Substitutions in a minibinder against a Methanococcus DNA repair protein

The target was a DNA repair protein from Methanococcus, or possibly one domain of it. The binding site spanned helices and neighbouring loops and mixed charged, polar and nonpolar side chains.

Target sequence: MAVLDYLIIKYPDLRLKMSDSQKVRGYFANKYSSELMFHNHENKSFLYGYPKIQYKVIDKIPHLVGISEGAILLKETAVNEDSIDVDGKTYISKIEVINEKAEFGISKMNTYEFKVPWMPINQENFKKYADSDNFEKEELLKRILAGNILSMAKGFEHTVSERILSDLNLDEITVKFKNKNMVGFKGTFECNFSIPNYLGLGKSVSRGFGTVKKVN

Starting binder, 72 residues: MRRRISREEAEEIVREYLAILDRFFKRGGDEDSPEYDRLFLMRGEFFLLLAGENEVPEDIYRAFLEFQRKYR

Predicted structure:
Amino acid sequence: MAVLDYLIIKYPDLRLKMSDSQKVRGYFANKYSSELMFHNHENKSFLYGYPKIQYKVIDKIPHLVGISEGAILLKETAVNEDSIDVDGKTYISKIEVINEKAEFGISKMNTYEFKVPWMPINQENFKKYADSDNFEKEELLKRILAGNILSMAKGFEHTVSERILSDLNLDEITVKFKNKNMVGFKGTFECNFSIPNYLGLGKSVSRGFGTVKKVN
Amino acid sequence: MRRRISREEAEEIVREYLAILDRFFKRGGDEDSPEYDRLFLMRGEFFLLLAGENEVPEDIYRAFLEFQRKYR
């Protein structure tokens, strides 16, 4: 069990679409253009890492999430930003800041909800998924989930010493992504891993996909 | 179909995978490409090997060999 620096900035007076998360990312990346972590989501000099600054729109409210060194950077920079430009329009809001320590690693079984759809299926595994029966689909999704958690743990240089176990209670949905209809999932899952609230799992985490929150 | 992987092989595969990923991006690879989608699926499977799994899907292993040749 590790303990990570953890900071969330919310803009409660704003109402944005979930798809606007990438525009929020663009605003902060441009504003803090010299700070690599605002740009370094999954494709820069830290390509194997997990994005330490993430941009979410949850219930129409924009969130910035910083974890580990990303939390420290947000505290020194964006915590003082009360405005965001989206599509050439400036939006002003109060800010709400949560700054705490969060547990990370193998734990007792916890229940999580996907607050933003999880997208484990892409063009490369779609045929395999589509050709699978319900049991095979569930086993595939559990395997992908475990891989997503391990990929996140690698990004924090955290060694996982036990097998990740999970139980899924998910519904398949259609998610629009880059003008394509993609297979996504909403609902809950249980796993023996502590995940800080509002971190994402899988591909496109920095754009808000796969964001989880502990329930109970 | 699954391919059995020894612990020694697993460490080597992960090392080689990370090197391939680095070269992919240094050569202008795009995270929004189908090629990156393949690399991303490998990532999860190969990290499962480090966590104690002893096999990978055969199609993932074959894709890895393909990328090894392409990004040597």

The binder's second helix lay against the target helix bearing Arg143, Leu150 and Lys154 and reached the target loops around Glu124 and Lys203. Its first helix met target Leu47 and Tyr48. Below, residues belong to the binder unless assigned to the target. Each variant was built from and compared with the incumbent, the best design so far, which at first was the starting binder. All structures and changes in binding were predicted, and none was measured.

Variant 1. Glu45 to Ala with Glu55 to Asp underperformed by a wide margin in silico. Glu45, in the second helix, had formed a salt bridge with target Arg143, while Glu55, in a later strand, had a backbone hydrogen bond to the same arginine. Neither replacement held a steady target contact. Losing the charge pair was a plausible cause, although the substitutions were not tested separately.

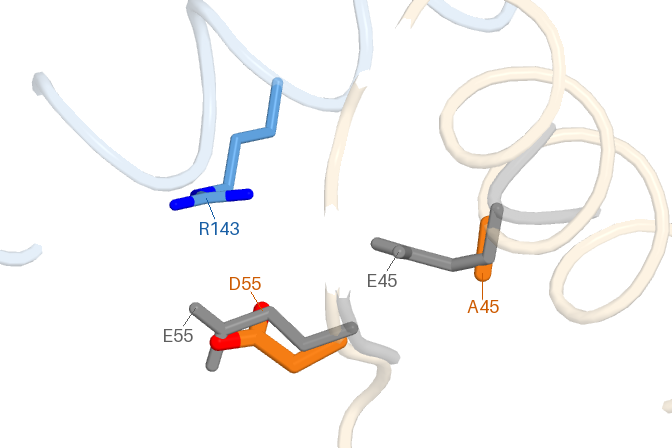
Glu45 to Ala and Glu55 to Asp near target Arg143, with old side chains in gray, new ones in orange and target residues in blue. Only one of the repeated predictions is pictured each time, with dashes for its possible hydrogen bonds; the description keeps to bonds found in a majority of the models.

Variant 2. Glu45 to Arg was expected to hurt binding severely. The salt bridge with target Arg143 gave way to two positive charges in close proximity, and the Glu55 backbone hydrogen bond disappeared. Glu31 gained a hydrogen bond to target Ser206, but this apparently could not offset turning an attraction into a repulsion.

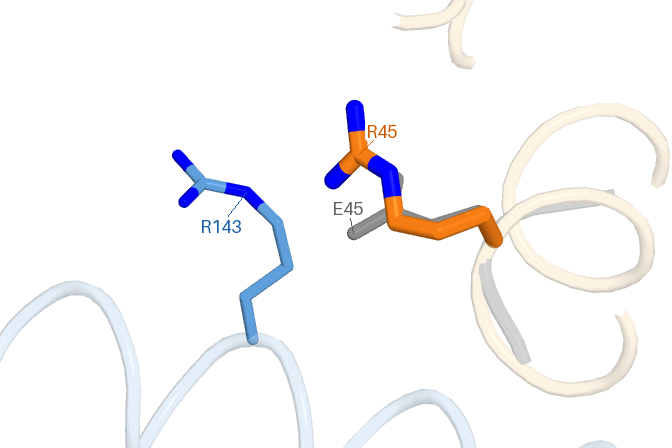
Glu45 to Arg beside target Arg143.

Variant 3. With Glu31 to Asn and Asp37 to Tyr, the design fell far below the incumbent in silico. Glu31, in the loop before the second helix, had only grazed the target. Asp37, in that helix, had rested against target Asn122 and paired with target Lys203. The variant could not be placed with confidence, so its contacts were unknown. Both substitutions removed negative charge near basic target residues, which may have contributed.

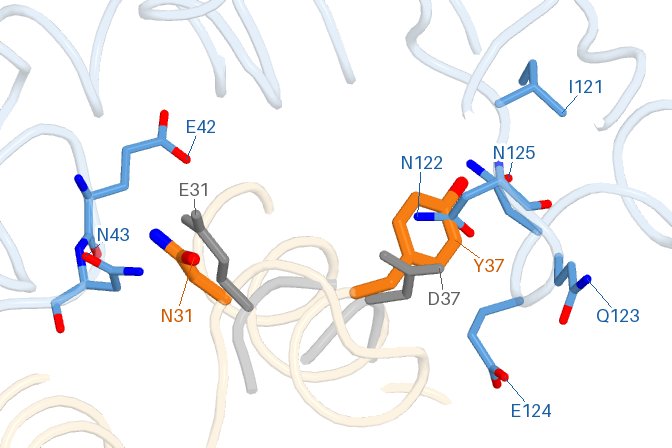
Glu31 to Asn and Asp37 to Tyr, overlaid on the incumbent's pose near target Asn43, Asn122 and Gln123.

Variant 4. Gly44 to Ser underperformed in silico. The glycine, in the second helix, had made only marginal contact with target Gly147. Serine pressed against that residue, while Leu18 lost target Tyr48 and Glu55 lost its hydrogen bond to target Arg143. Facing glycines let helices approach closely, so even a small side chain may have disturbed the fit.

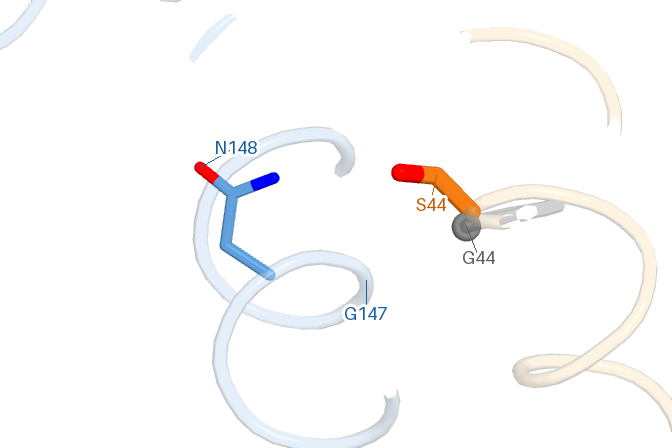
Gly44 to Ser beside target Gly147 and Asn148.

Variant 5. Arg43 to Ser together with Phe47 to Val was expected to hurt greatly. Arg43 had lain against target Tyr48 and hydrogen-bonded to target Ser151. Phe47, one helical turn away, had covered target Leu150, Ser151 and Lys154. No reliable binding arrangement emerged. Shortening both side chains probably removed much of the contact surface, but the share of each was unresolved.

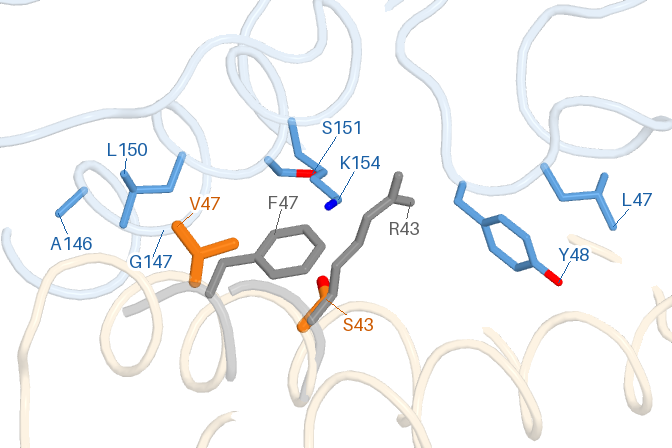
Arg43 to Ser and Phe47 to Val, superimposed on the incumbent's pose near target Tyr48, Leu150, Ser151 and Lys154.

Variant 6. Gly44 to Gln was expected to hurt binding. Where glycine had scarcely met target Gly147, glutamine reached target Ile144. Leu48 also gained contact with target Gly147, and Asp37 formed a backbone hydrogen bond to target Asn122. These gains did not explain the decline. Since serine also underperformed, the position seemed to suit having no side chain.

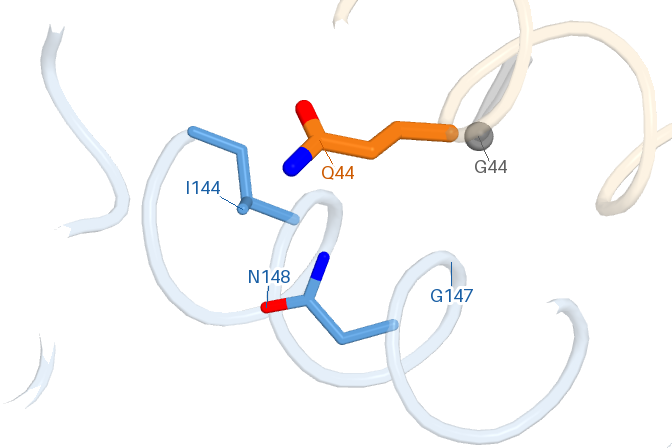
Gln in place of Gly44, near target Ile144, Gly147 and Asn148.

Variant 7. Leu48 to Ile with Glu55 to Asp underperformed heavily in silico. Leu48, in the second helix, had sat against target Arg143 and Leu150. Isoleucine kept these and added target Ala146 and Gly147, but Asp55 made no lasting contact and the binder shifted. Asp37 gained hydrogen bonds, while the salt bridges from Asp32 to target Arg207 and from Arg38 to target Glu124 were lost. Isoleucine branches next to the backbone and may have reseated the helix, though Asp55 could also have been responsible.

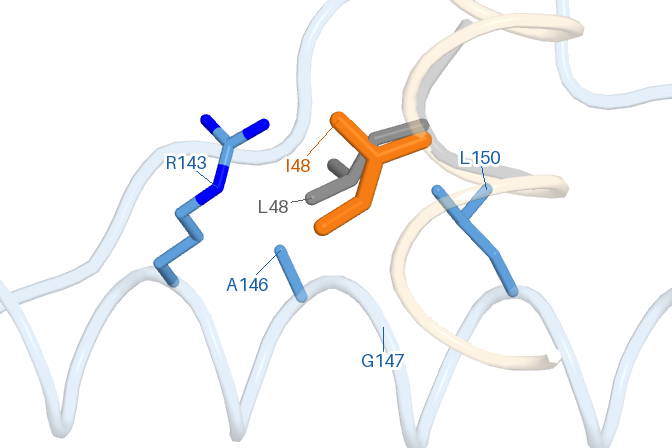
Leu48 to Ile among target Arg143, Ala146, Gly147 and Leu150.

Variant 8. The incumbent outperformed Asp37 to Pro in silico. Proline stayed against target Asn122 and also touched target Gln123, but it could not keep the salt bridge with target Lys203. Gains elsewhere included a salt bridge from Arg43 to target Glu42. The result suggested that the acid mattered, although proline may also have strained the helix.

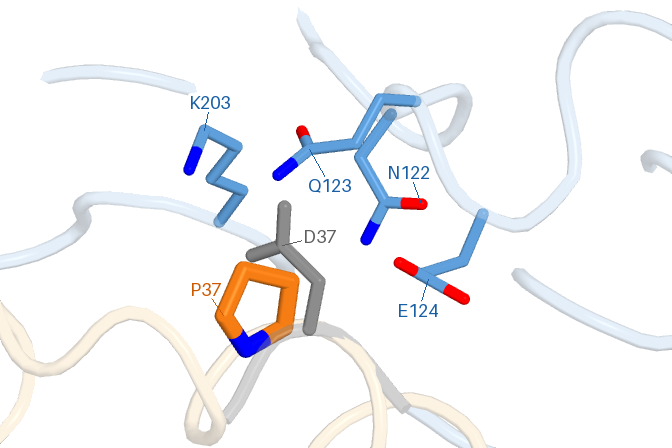
Asp37 to Pro with target Asn122, Gln123, Glu124 and Lys203.

Variant 9. Glu31 to Ile combined with Phe40 to Ile was expected to hurt substantially. Glu31 had been peripheral, whereas Phe40, in the second helix, had lain on target Gly202 and Lys203. The variant's position on the target was uncertain. A flat ring can cover the backbone exposed at a glycine, and isoleucine may have done this poorly, but the charge lost at position 31 offered another explanation.

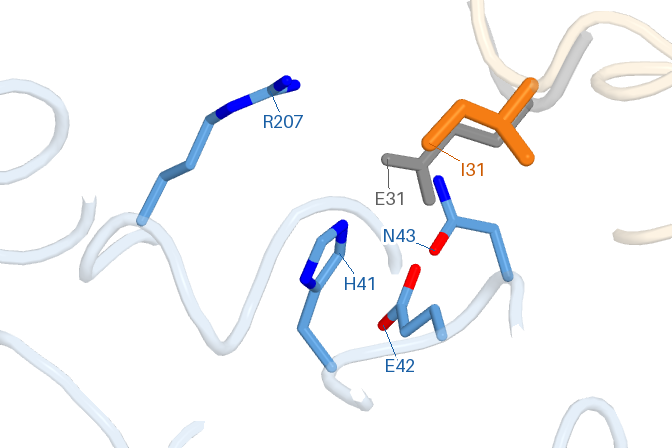
Glu31 to Ile, overlaid on the incumbent's pose near target His41, Glu42, Asn43 and Arg207.

Variant 10. Glu45 to Tyr underperformed in silico. Tyrosine still rested against target Arg143 but formed no salt bridge, and the Leu18 and Glu55 contacts were lost. The decline was smaller than with arginine here. This was consistent with a preference for negative charge, with a neutral ring next and positive charge last.

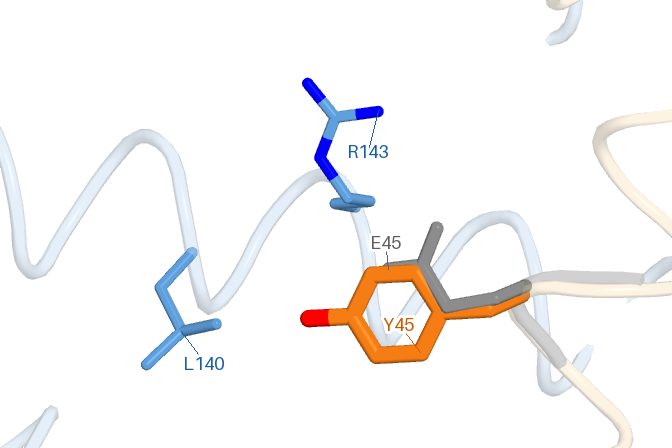
Glu45 to Tyr near target Leu140 and Arg143.

Variant 11. Phe40 to Pro was expected to hurt binding sharply. The ring that had covered target Gly202 and Lys203 was gone, and no dependable pose was obtained. Proline also lacks the backbone amide hydrogen that a helix needs, so the result could have reflected distortion as well as lost packing.

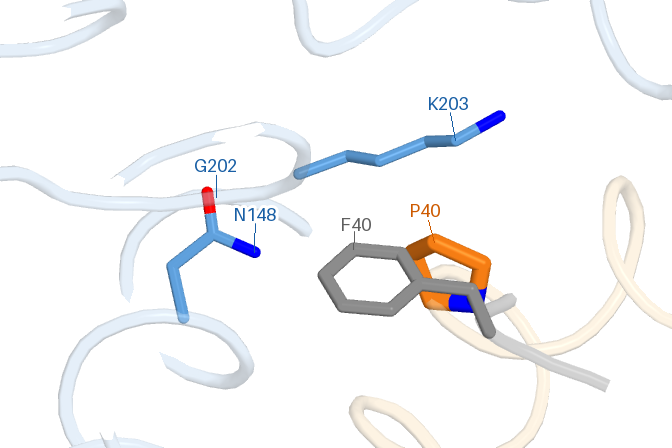
Phe40 to Pro, laid over the incumbent's pose near target Asn148, Gly202 and Lys203.

Variant 12. Leu21 to Tyr with Phe47 to Ile left the design far behind the incumbent in silico. Leu21, in the first helix, had contacted target Tyr48, whereas tyrosine merely brushed the adjoining loop. Ile47 touched target Gly147 and Leu150 but no longer reached target Ser151 or Lys154. Leu48 also lost target Leu150, and the Arg38 salt bridge broke. As with valine, a smaller branched residue seemed a poor substitute for Phe47, though neither was tested alone.

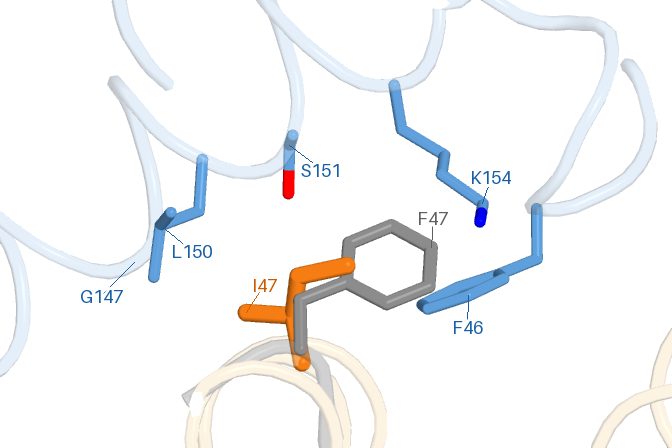
Phe47 to Ile with target Gly147, Leu150, Ser151 and Lys154.

Variant 13. Ala51 to Gly underperformed markedly in silico. Ala51, in the loop after the second helix, had set its methyl group against target Leu150. Without it, the binder had no well-determined placement. Glycine removes that nonpolar contact and loosens the backbone, and either effect could have mattered.

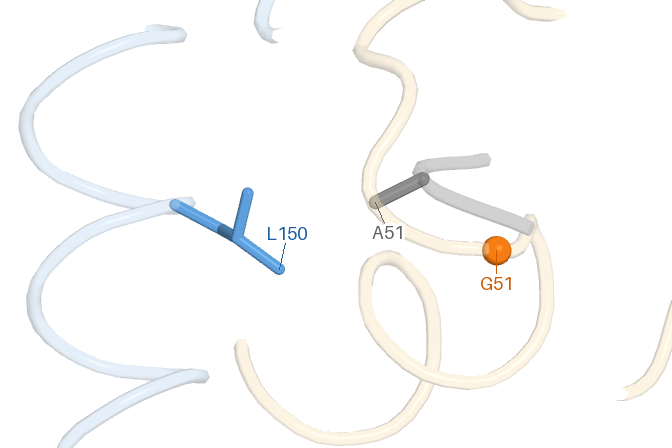
Ala51 to Gly beside target Leu150.

Variant 14. Glu31 to Asp performed about level with the incumbent in silico and was not retained. Glutamate had lightly touched target Asn43, Lys203 and Arg207, while the shorter aspartate had no persistent partner. Leu18 also lost target Tyr48. The unchanged outcome suggested that neither contact was essential in this pose.

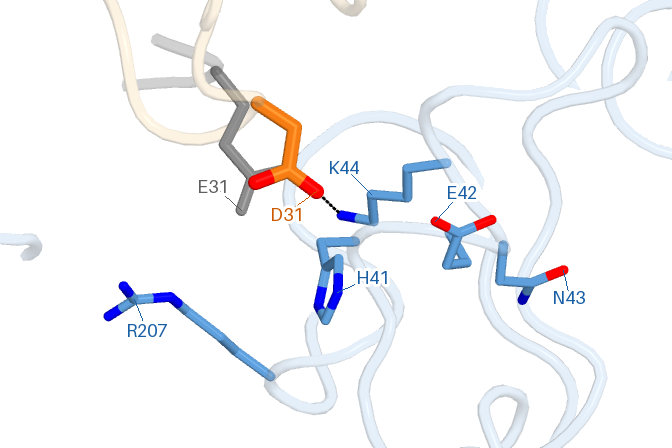
Glu31 to Asp near target His41, Asn43, Lys44 and Arg207.

Variant 15. Arg38 to Glu was expected to hurt. Arg38, in the second helix, had formed a salt bridge with target Glu124. Glutamate stayed in contact but brought two negative charges together, and their repulsion was a likely cause of the decline.

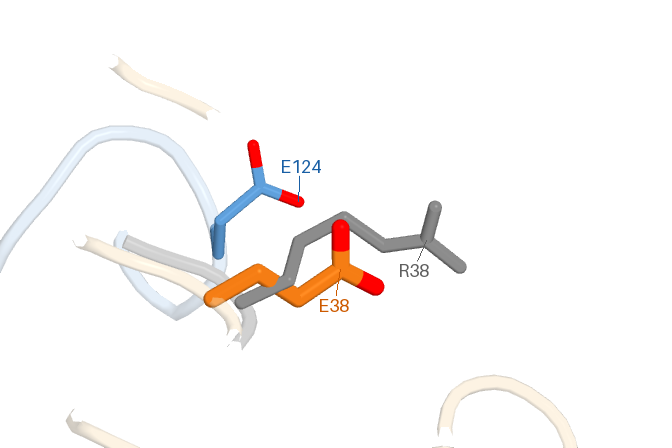
Arg38 to Glu beside target Glu124.

Variant 16. Leu18 to Asp with Arg38 to Leu outperformed the incumbent in silico, and both were carried forward. Asp18, in the first helix, kept leucine's contact with target Tyr48 and added a hydrogen bond to it. Leu38 lay against target Glu124 without a salt bridge. Elsewhere, Tyr17 met target Tyr48, Leu21 met target Leu47 and Glu31 formed a backbone hydrogen bond to target Lys203, while Asp32 let go of target Lys178. Neither substitution could be credited alone. The Arg38 salt bridge was dispensable in this combination, suggesting that avoiding repulsion there mattered more than pairing charges.

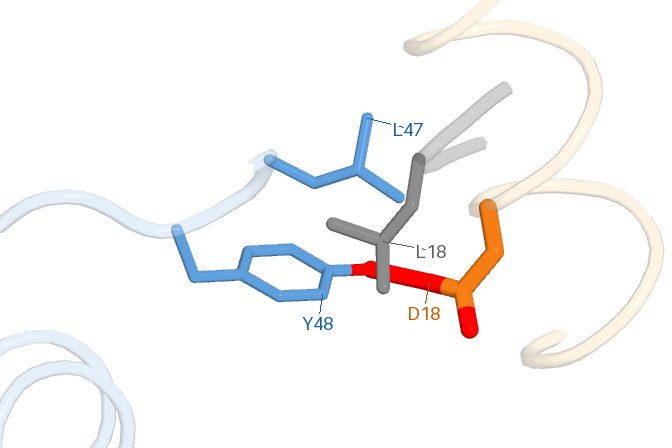
Leu18 to Asp near target Leu47 and Tyr48.

Variant 17. Tyr17 to Leu was expected to help further and was retained. Tyr17, in the first helix, had lain against target Tyr48, whereas leucine made no steady target contact. The binder shifted, and Asp18 also left target Tyr48. Leu21 now packed against target Phe46, Asp22 hydrogen-bonded to that residue's backbone, and Phe25 met target Ser45. The benefit therefore appeared indirect: removing the ring may have let the helix settle differently against this loop.

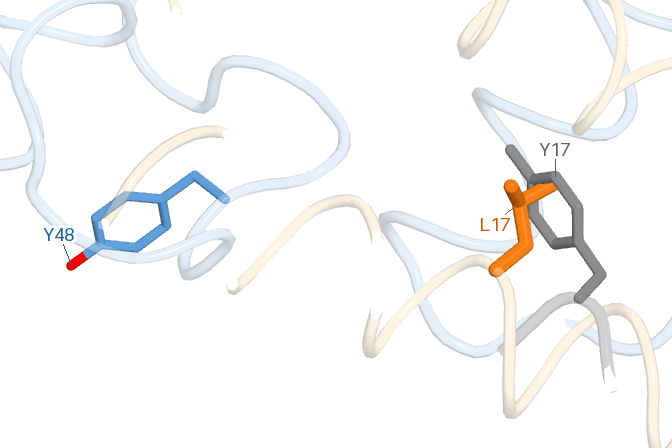
Tyr17 to Leu near target Tyr48.

Variant 17 was the best design overall. It carried Tyr17 to Leu, Leu18 to Asp and Arg38 to Leu, far outperformed the starting binder in silico, and had a confidently predicted interface.

Final binder: MRRRISREEAEEIVRELDAILDRFFKRGGDEDSPEYDLLFLMRGEFFLLLAGENEVPEDIYRAFLEFQRKYR

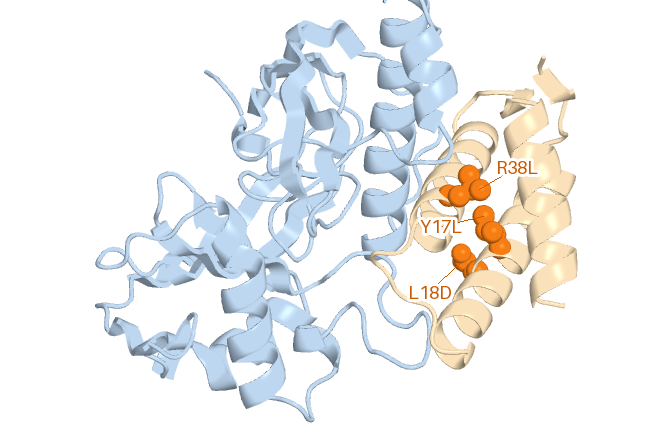
The final complex, with the target in pale blue, the binder in pale orange and side chains that differ from the start as orange spheres.

The predictions favored a close-fitting, nonpolar face on the second helix. Aromatic side chains appeared to suit position 40, over target Gly202, and position 47, against target Leu150, Ser151 and Lys154. Leu48 and the small methyl group of Ala51 completed the packing around target Leu150, and position 44 did best as glycine. Around this core, the predictions favored acids facing basic target residues, most clearly Glu45 at target Arg143 and also Asp37 at target Lys203. The final model added salt bridges from Glu53 to target Arg143 and Arg163, from Asp32 to target Lys178 and Arg207, and from Glu31 to target Arg25, though their individual value was not established.

On the first helix, the predictions favored leucine over tyrosine at position 17, with Leu21, Asp22 and Phe25 engaging the target loop at Phe46. Asp18 and Leu38 were favored only as a pair. The predictions argued against like charges opposite target Arg143 or Glu124, added bulk at position 44, glycine at position 51 and proline at position 37 or 40. Branched replacements at positions 40, 47 and 48 were also disfavored, although each was tested only alongside another substitution.